A protein surface that mixes charged side chains, oily patches and exposed backbone poses an awkward chemical problem. A binder must push water away from the nonpolar parts while giving every polar group it buries a new partner. Here the surface belongs to a bacterial nucleotidyltransferase domain-containing protein, and the binder is a nanobody.

Target sequence: MSAVSTTQLASRPAEVVREVARLAKEIFGQDVEVLWFGSWPRERARPHSDLDVAISAGRPIPPDKMGLLRDAVGEVPTLYEVDLVDLHAVGDRLKTEILRHGVRL

Starting nanobody: QVQLQESGGGLVQPGGSLRLSCTASESDFIVTIMGWYRQISGKERELVARINLSTNYIDYSDSVKGRFTITRDNTKNTVYLQMNSLKRGDTAVYYCNARVINDYEVPNIWGQGTQVTVSS

Here is the predicted structure of the unmutated complex.
Amino acid sequence: MSAVSTTQLASRPAEVVREVARLAKEIFGQDVEVLWFGSWPRERARPHSDLDVAISAGRPIPPDKMGLLRDAVGEVPTLYEVDLVDLHAVGDRLKTEILRHGVRL
Amino acid sequence: QVQLQESGGGLVQPGGSLRLSCTASESDFIVTIMGWYRQISGKERELVARINLSTNYIDYSDSVKGRFTITRDNTKNTVYLQMNSLKRGDTAVYYCNARVINDYEVPNIWGQGTQVTVSS
Repeated sequence: MSAVSTTQLASRPAEVVREVARLAKEIFGQDVEVLWFGSWPRERARPHSDLDVAISAGRPIPPDKMGLLRDAVGEVPTLYEVDLVDLHAVGDRLKTEILRHGVRL
Repeated sequence: QVQLQESGGGLVQPGGSLRLSCTASESDFIVTIMGWYRQISGKERELVARINLSTNYIDYSDSVKGRFTITRDNTKNTVYLQMNSLKRGDTAVYYCNARVINDYEVPNIWGQGTQVTVSS
């Protein structure tokens, strides 16, 4: 039995998004950038608010590669829904929002 | 706890220049966005300029574009606001703002404010 199998993952949003960033770099390479964005963690987030994470690989990520990341993230023991987006595949308005307010992980 | 050290304000004639600086203290928090807002007497606090230290994205208010320039020190949590071609309408208290992050919060931290007065 692993040391984590009976231990609940910490409920803190930043810990979850840092694990997502680690997985993204494992799958896409250490040079990929991972940005945390959205309404978390302060008074704007509600208890069920999603964790929004953007991946920047310099060009659009193939859907099957994003699928690998979504599968890996689905294995993270957390109560939060994690929404993954490709920075280079989103519309201009969302891309601007991510660049304006995002936090590199 | 993060604190902001502001400097650089003062009295200047119209057309003059000033340079503001703001340094965020060392802490457990990671500083992600820094910039300035200003409060003109009798008005709401408004954005002047801000830079995302993670992405280098810069926002300027329309009223200062082309006259003010925000820059950062790559080696520390310091930003500078170069204010050129100052007008009487730029008279305000300028507040440094920093957005920081720790394990579970992303709070905004405000400086004490720096008076800038543009007067002949």

All structures and binding changes described here are computational predictions, not experimental observations. Residues are numbered sequentially along each chain, without an antibody numbering scheme.

At the outset, the nanobody's CDR2 loop lies against the end of a target helix and the stretch that follows it, from T96 to R104. CDR1 touches the target's V103, while CDR3 reaches the target's R12, R18, W36 and P41. Each variant edits the incumbent, the best design so far, and is compared with it.

Under N52H, S54W and D59T, all in CDR2, predicted binding to the target is worse. In the incumbent, N52 hydrogen-bonds to the backbone of target L99, R100 and G102, S54 does so to the backbone of target R104, and D59 forms a salt bridge with target R100. The variant has no reliable pose, and the loss cannot be assigned to any one edit.

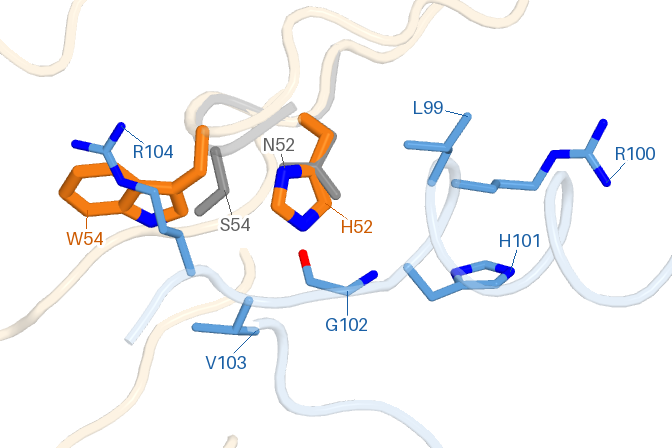
S54W and N52H, laid onto the earlier pose near target L99 to R104, with old side chains gray, new ones orange and target residues blue. These views use one predicted model apiece and draw its polar contacts as dashes; a bond that most other predictions lack is treated as absent in the text.

In terms of predicted binding, I30R in CDR1 makes the nanobody superior to the incumbent. The isoleucine has no consistent contact, whereas the arginine grazes target R104 and L105; meanwhile binder I101 loses its packing on target W36. A long polar side chain may suit this rim position, though such light contact hardly explains the gain. I30R is carried forward.

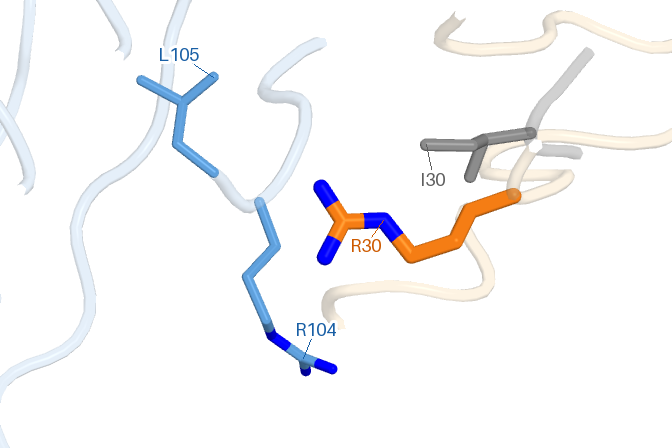
I30R beside target R104 and L105.

Adding R30E and I33V in CDR1 and L53P in CDR2 should make binding much weaker. The incumbent's I33 rests on target H101, and its R30 and L53 brush target R104, but the variant cannot be placed with confidence. A reversed charge, a shorter side chain and a backbone-restricting proline arrive together, and any could be responsible.

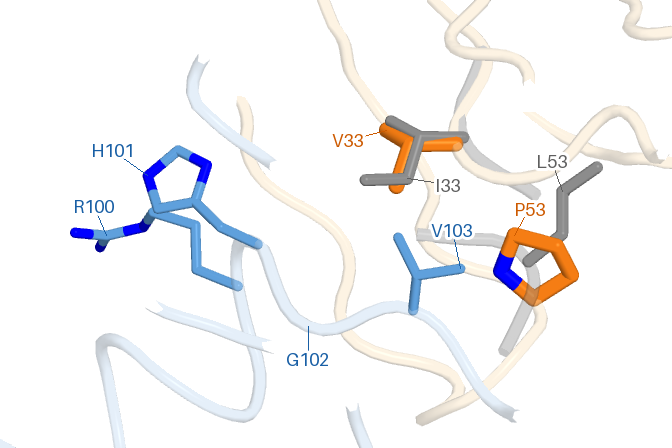
I33V and L53P near target R100, H101, G102 and V103.

With D59L in CDR2, computed binding is far worse. The aspartate both lies against target R100 and pairs with its positive charge. Leucine has a similar branched outline but no charge, and the model finds no dependable pose, which suggests that nonpolar contact cannot replace the salt bridge.

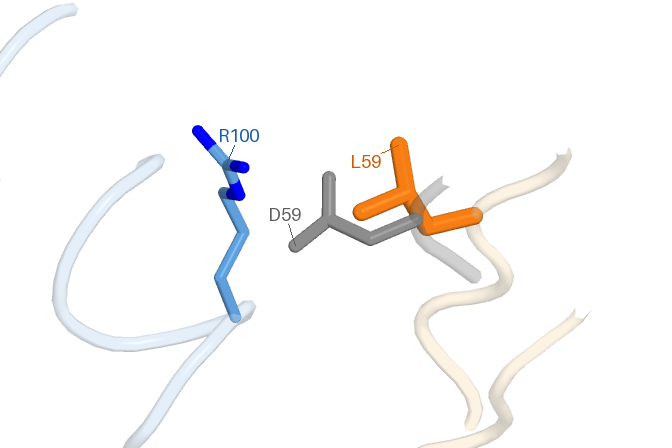
D59L next to target R100.

D59Q is likewise predicted to leave the nanobody far inferior to the incumbent. Glutamine could in principle hydrogen-bond to target R100, yet again no convincing pose emerges. With both a nonpolar and a neutral polar replacement faring badly, the likely requirement is the negative charge itself, perhaps at aspartate's short reach.

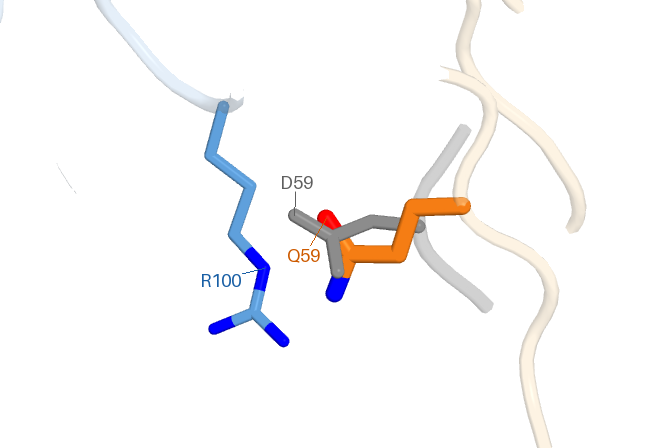
D59Q next to target R100.

Introducing I33M in CDR1 should make binding tighter. Methionine packs against target H101, just as isoleucine does, so the contacts alone do not account for the improvement. Its longer, unbranched chain may settle more comfortably against the histidine ring. I33M joins the incumbent.

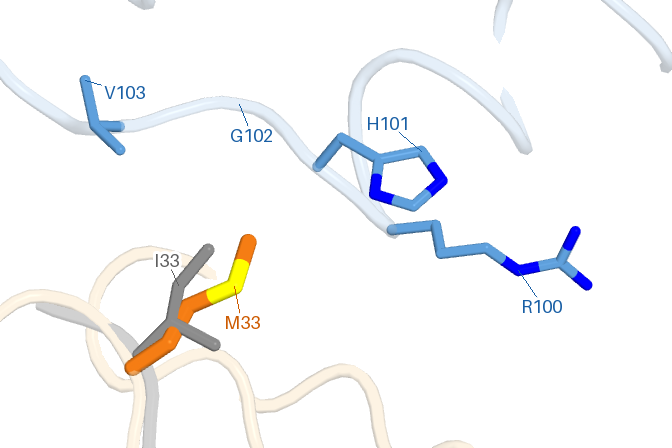
I33M with target R100, H101, G102 and V103.

Under T55M in CDR2, modelled binding is much worse. Threonine does double duty, packing against target L35 and L99 while hydrogen-bonding to the L99 backbone. Methionine keeps only the L35 contact, and nearby binder Y57 loses touch with target T96. The position appears to need a compact side chain with a hydroxyl.

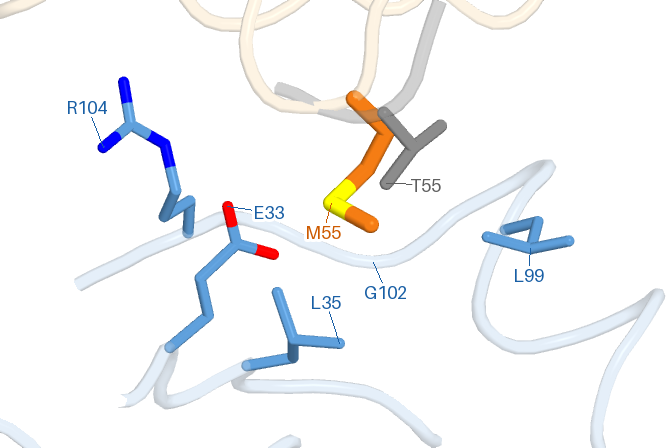
T55M among target E33, L35, L99, G102 and R104.

P107L in CDR3 yields a predicted binder superior to the incumbent. Proline only skims target E43, whereas the leucine's backbone hydrogen-bonds to it. Proline lacks an amide hydrogen and restricts the chain, so the benefit may come from freeing the backbone. Binder V106 also trades target W36 for E43, and binder R99 gives up a hydrogen bond to the target's P41 backbone and sits near the like-charged target R42. P107L is kept.

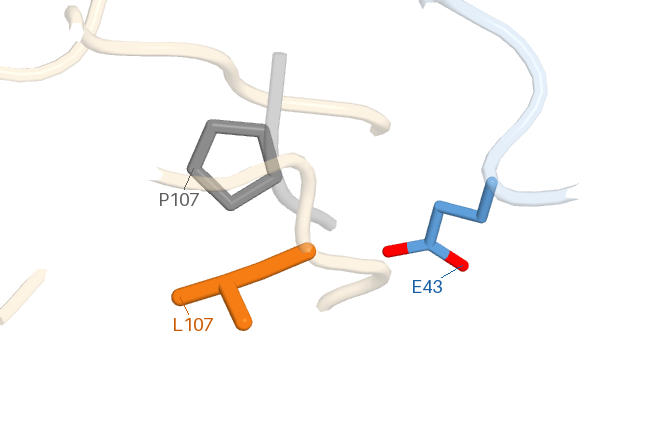
P107L beside target E43.

Adding T32S in CDR1 should make binding weaker. Serine still touches target V103, but without threonine's methyl group it presumably covers that valine less well in this pose. Elsewhere, binder Y57 gains a hydrogen bond to target R100 while binder N52 stops packing on it, so the contacts give no clear cause.

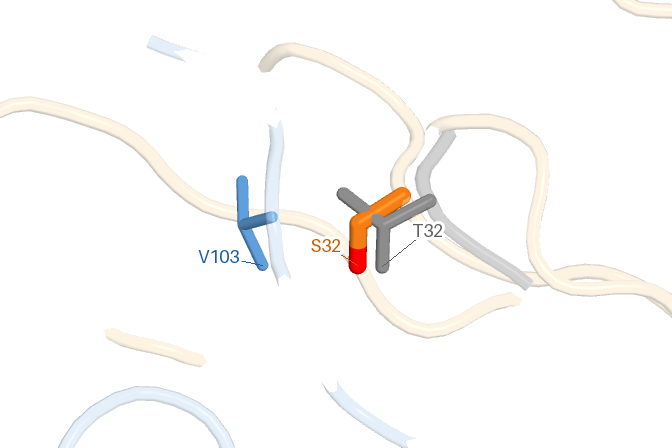
T32S against target V103.

Under R99L in the nanobody's CDR3, predicted binding is worse. The edit removes a positive charge near target R42, which sounds helpful, but the leucine only grazes target L9, P41 and V103. The pose shifts: binder V106 gains backbone pairing with target L9 but leaves P41, and binder Y104 leaves target R12. The new arrangement seems to give up more than it recovers.

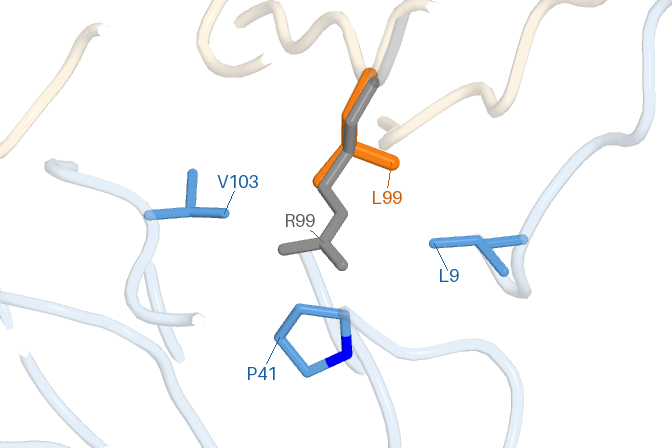
R99L with target L9, P41 and V103, the old binder laid onto the new pose.

V106L in CDR3 leaves predicted binding about on par with the incumbent. Valine lies against target P41 and E43, while the longer leucine, in a shifted pose, lies against W36 and P41. Binder I101 gains contact with target V103, but binder T55 loses target L35. The gains and losses apparently cancel, and the edit is not adopted.

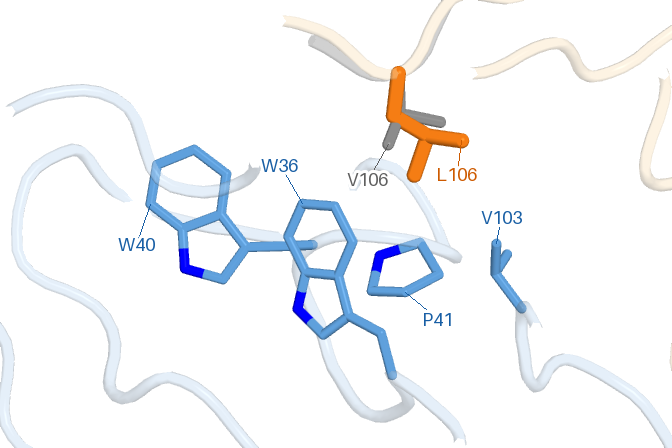
V106L with target W36, W40, P41 and V103, the old binder laid onto the new pose.

Combining S54G in CDR2 with D103E and V106P in CDR3 should weaken binding. Glycine loses serine's hydrogen bonds to target R104 and its packing on V103. Glutamate retains the salt bridge to target R18 but comes close to the negative E15. Proline keeps target E43 but not P41, and binder L107 loses its backbone bond to E43. Each edit has a plausible cost, and none is isolated.

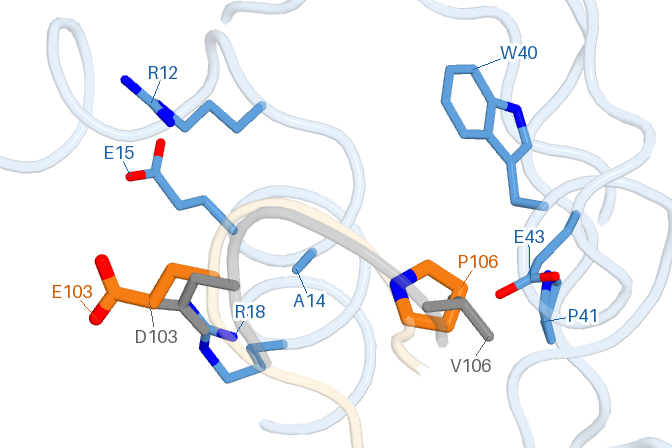
D103E and V106P near target R12, E15, R18, P41 and E43.

With N52F in CDR2, computed binding is far worse. The asparagine's small amide hydrogen-bonds to the backbone of target L99, R100 and G102, where the helix ends. A phenyl ring is bulkier and cannot satisfy those groups, which may be why no trustworthy pose is found.

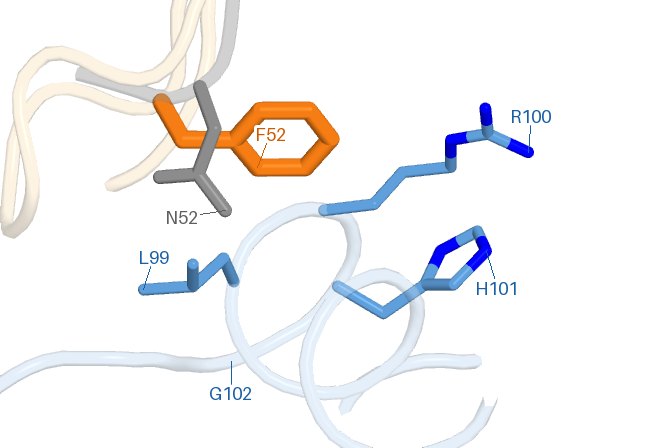
N52F at target L99, R100, H101 and G102.

S54R in CDR2 is predicted to make the nanobody markedly inferior to the incumbent. Serine nestles against target V103 and R104, bonding to the R104 backbone. The variant's pose is uncertain, but arginine plausibly crowds this close approach and puts a positive charge beside another.

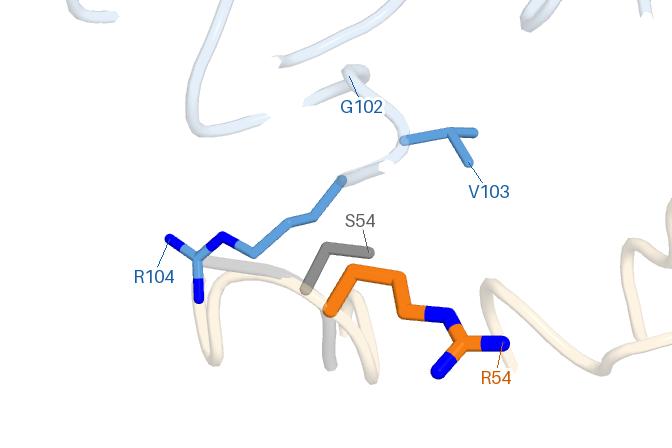
S54R beside target G102, V103 and R104.

Applying T32S, R99L and V106L together should make binding tighter, although none helps this same incumbent alone. The pose shifts, and binder L106 now packs against target L9, W36 and P41 while pairing its backbone with L9 and A10. Binder L99 lightly touches the same nonpolar patch, with the repulsion from target R42 gone, and S32 stays on target V103.

R99L alone brings backbone pairing with target L9 but loses the P41 contact, and V106L alone reaches W36 and P41 without that pairing. The combination has both, suggesting that the edits cooperate, though the serine's share is unclear. All three are carried forward.

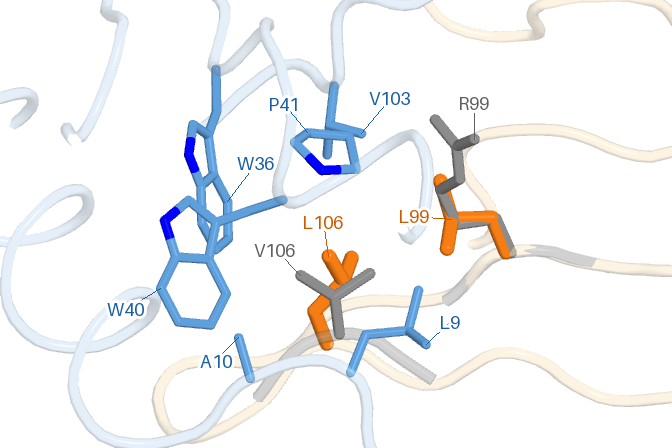
V106L and R99L with target L9, A10, W36, P41 and V103, the old binder laid onto the new pose.

Under N52Y in CDR2, predicted binding is far worse. The incumbent's asparagine still bonds to the backbone of target L99, R100 and G102, and the variant has no credible pose. Tyrosine offers a hydroxyl, but at the far end of a large ring. As with phenylalanine, the ring is probably too big for a place that suits a short polar group.

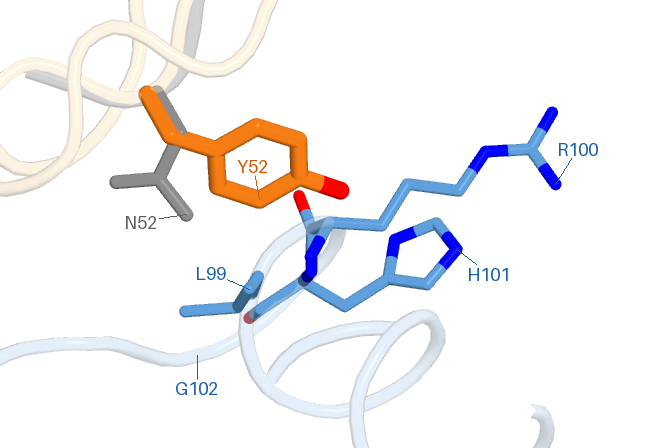
N52Y, laid onto the earlier pose at target L99, R100, H101 and G102.

T55V and Y57Q in CDR2, with L106I in CDR3, give a predicted binder far inferior to the incumbent. Valine lacks the hydroxyl that bonds to the target's L99 backbone, glutamine lacks the ring that covers target T96, L99 and R100, and isoleucine reshapes the side chain lying on target L9, W36 and P41. The pose is too uncertain to show which change matters most.

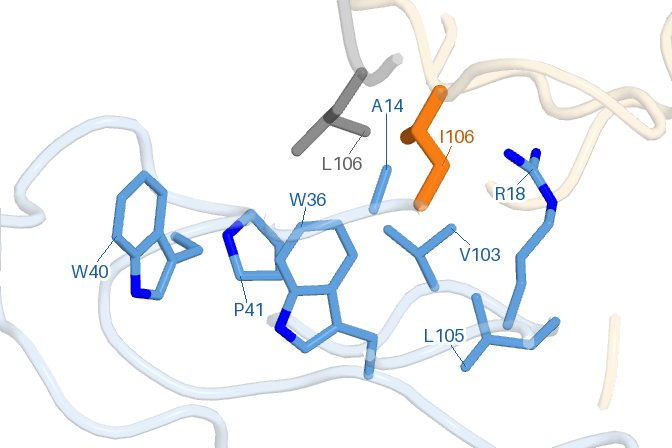
L106I near target W36, W40, P41 and V103.

Adding I109Y in CDR3 should make binding weaker. Isoleucine lightly touches target A3, S5 and T6, whereas tyrosine packs on T6, and binder N102 gains a backbone hydrogen bond to target R18. These apparent gains do not explain the decline, a reminder that added contact need not improve a design. The incumbent stands.

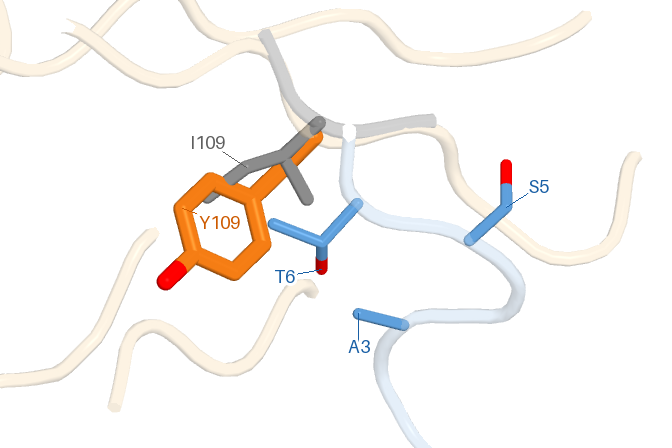
I109Y near target A3, S5 and T6.

The best design overall carries I30R, T32S, I33M, R99L, V106L and P107L. It is predicted to bind far better than the starting nanobody, with a confidently modelled interface.

Final nanobody: QVQLQESGGGLVQPGGSLRLSCTASESDFRVSMMGWYRQISGKERELVARINLSTNYIDYSDSVKGRFTITRDNTKNTVYLQMNSLKRGDTAVYYCNALVINDYELLNIWGQGTQVTVSS

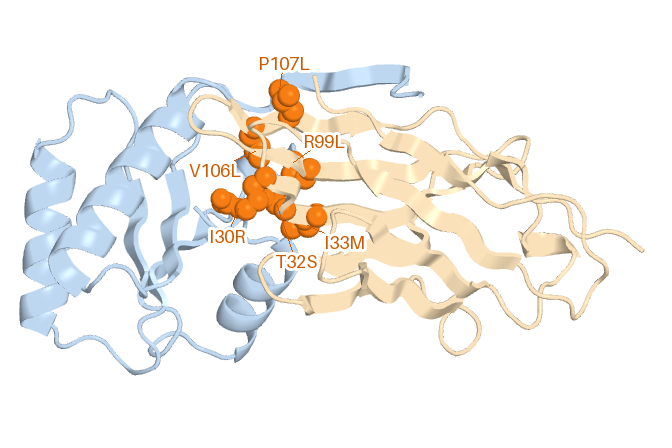
The final complex, with the target pale blue, the binder pale orange and the side chains that differ from the start as orange spheres.

For this target, the predictions favor a CDR2 that keeps its precise polar fit. Binder position 52 suits asparagine, and positions 54 and 55 suit small hydroxyl-bearing residues, all bonding to target backbone between L99 and R104. Position 59 suits aspartate opposite target R100. Binder Y57 covers the adjoining helix and D103 pairs with target R18, although neither is edited in isolation.

Around that core, the predictions favor arginine at binder position 30, methionine at 33 against target H101, and leucine in place of proline at 107. Leucine at 106 fills the patch formed by target L9, W36 and P41, but pays off only in the company of binder L99 and S32. In the final model, the backbones of binder L106 and N108 and of framework L4 and W110 also pair with the target's N-terminal stretch.

The changes to avoid, by these predictions, are aromatic rings at binder position 52, long side chains at 54 or 55, loss of the charge at 59 and tyrosine at 109. Positions 32, 99 and 106 are best judged as a group, since their separate effects do not foretell their combined one.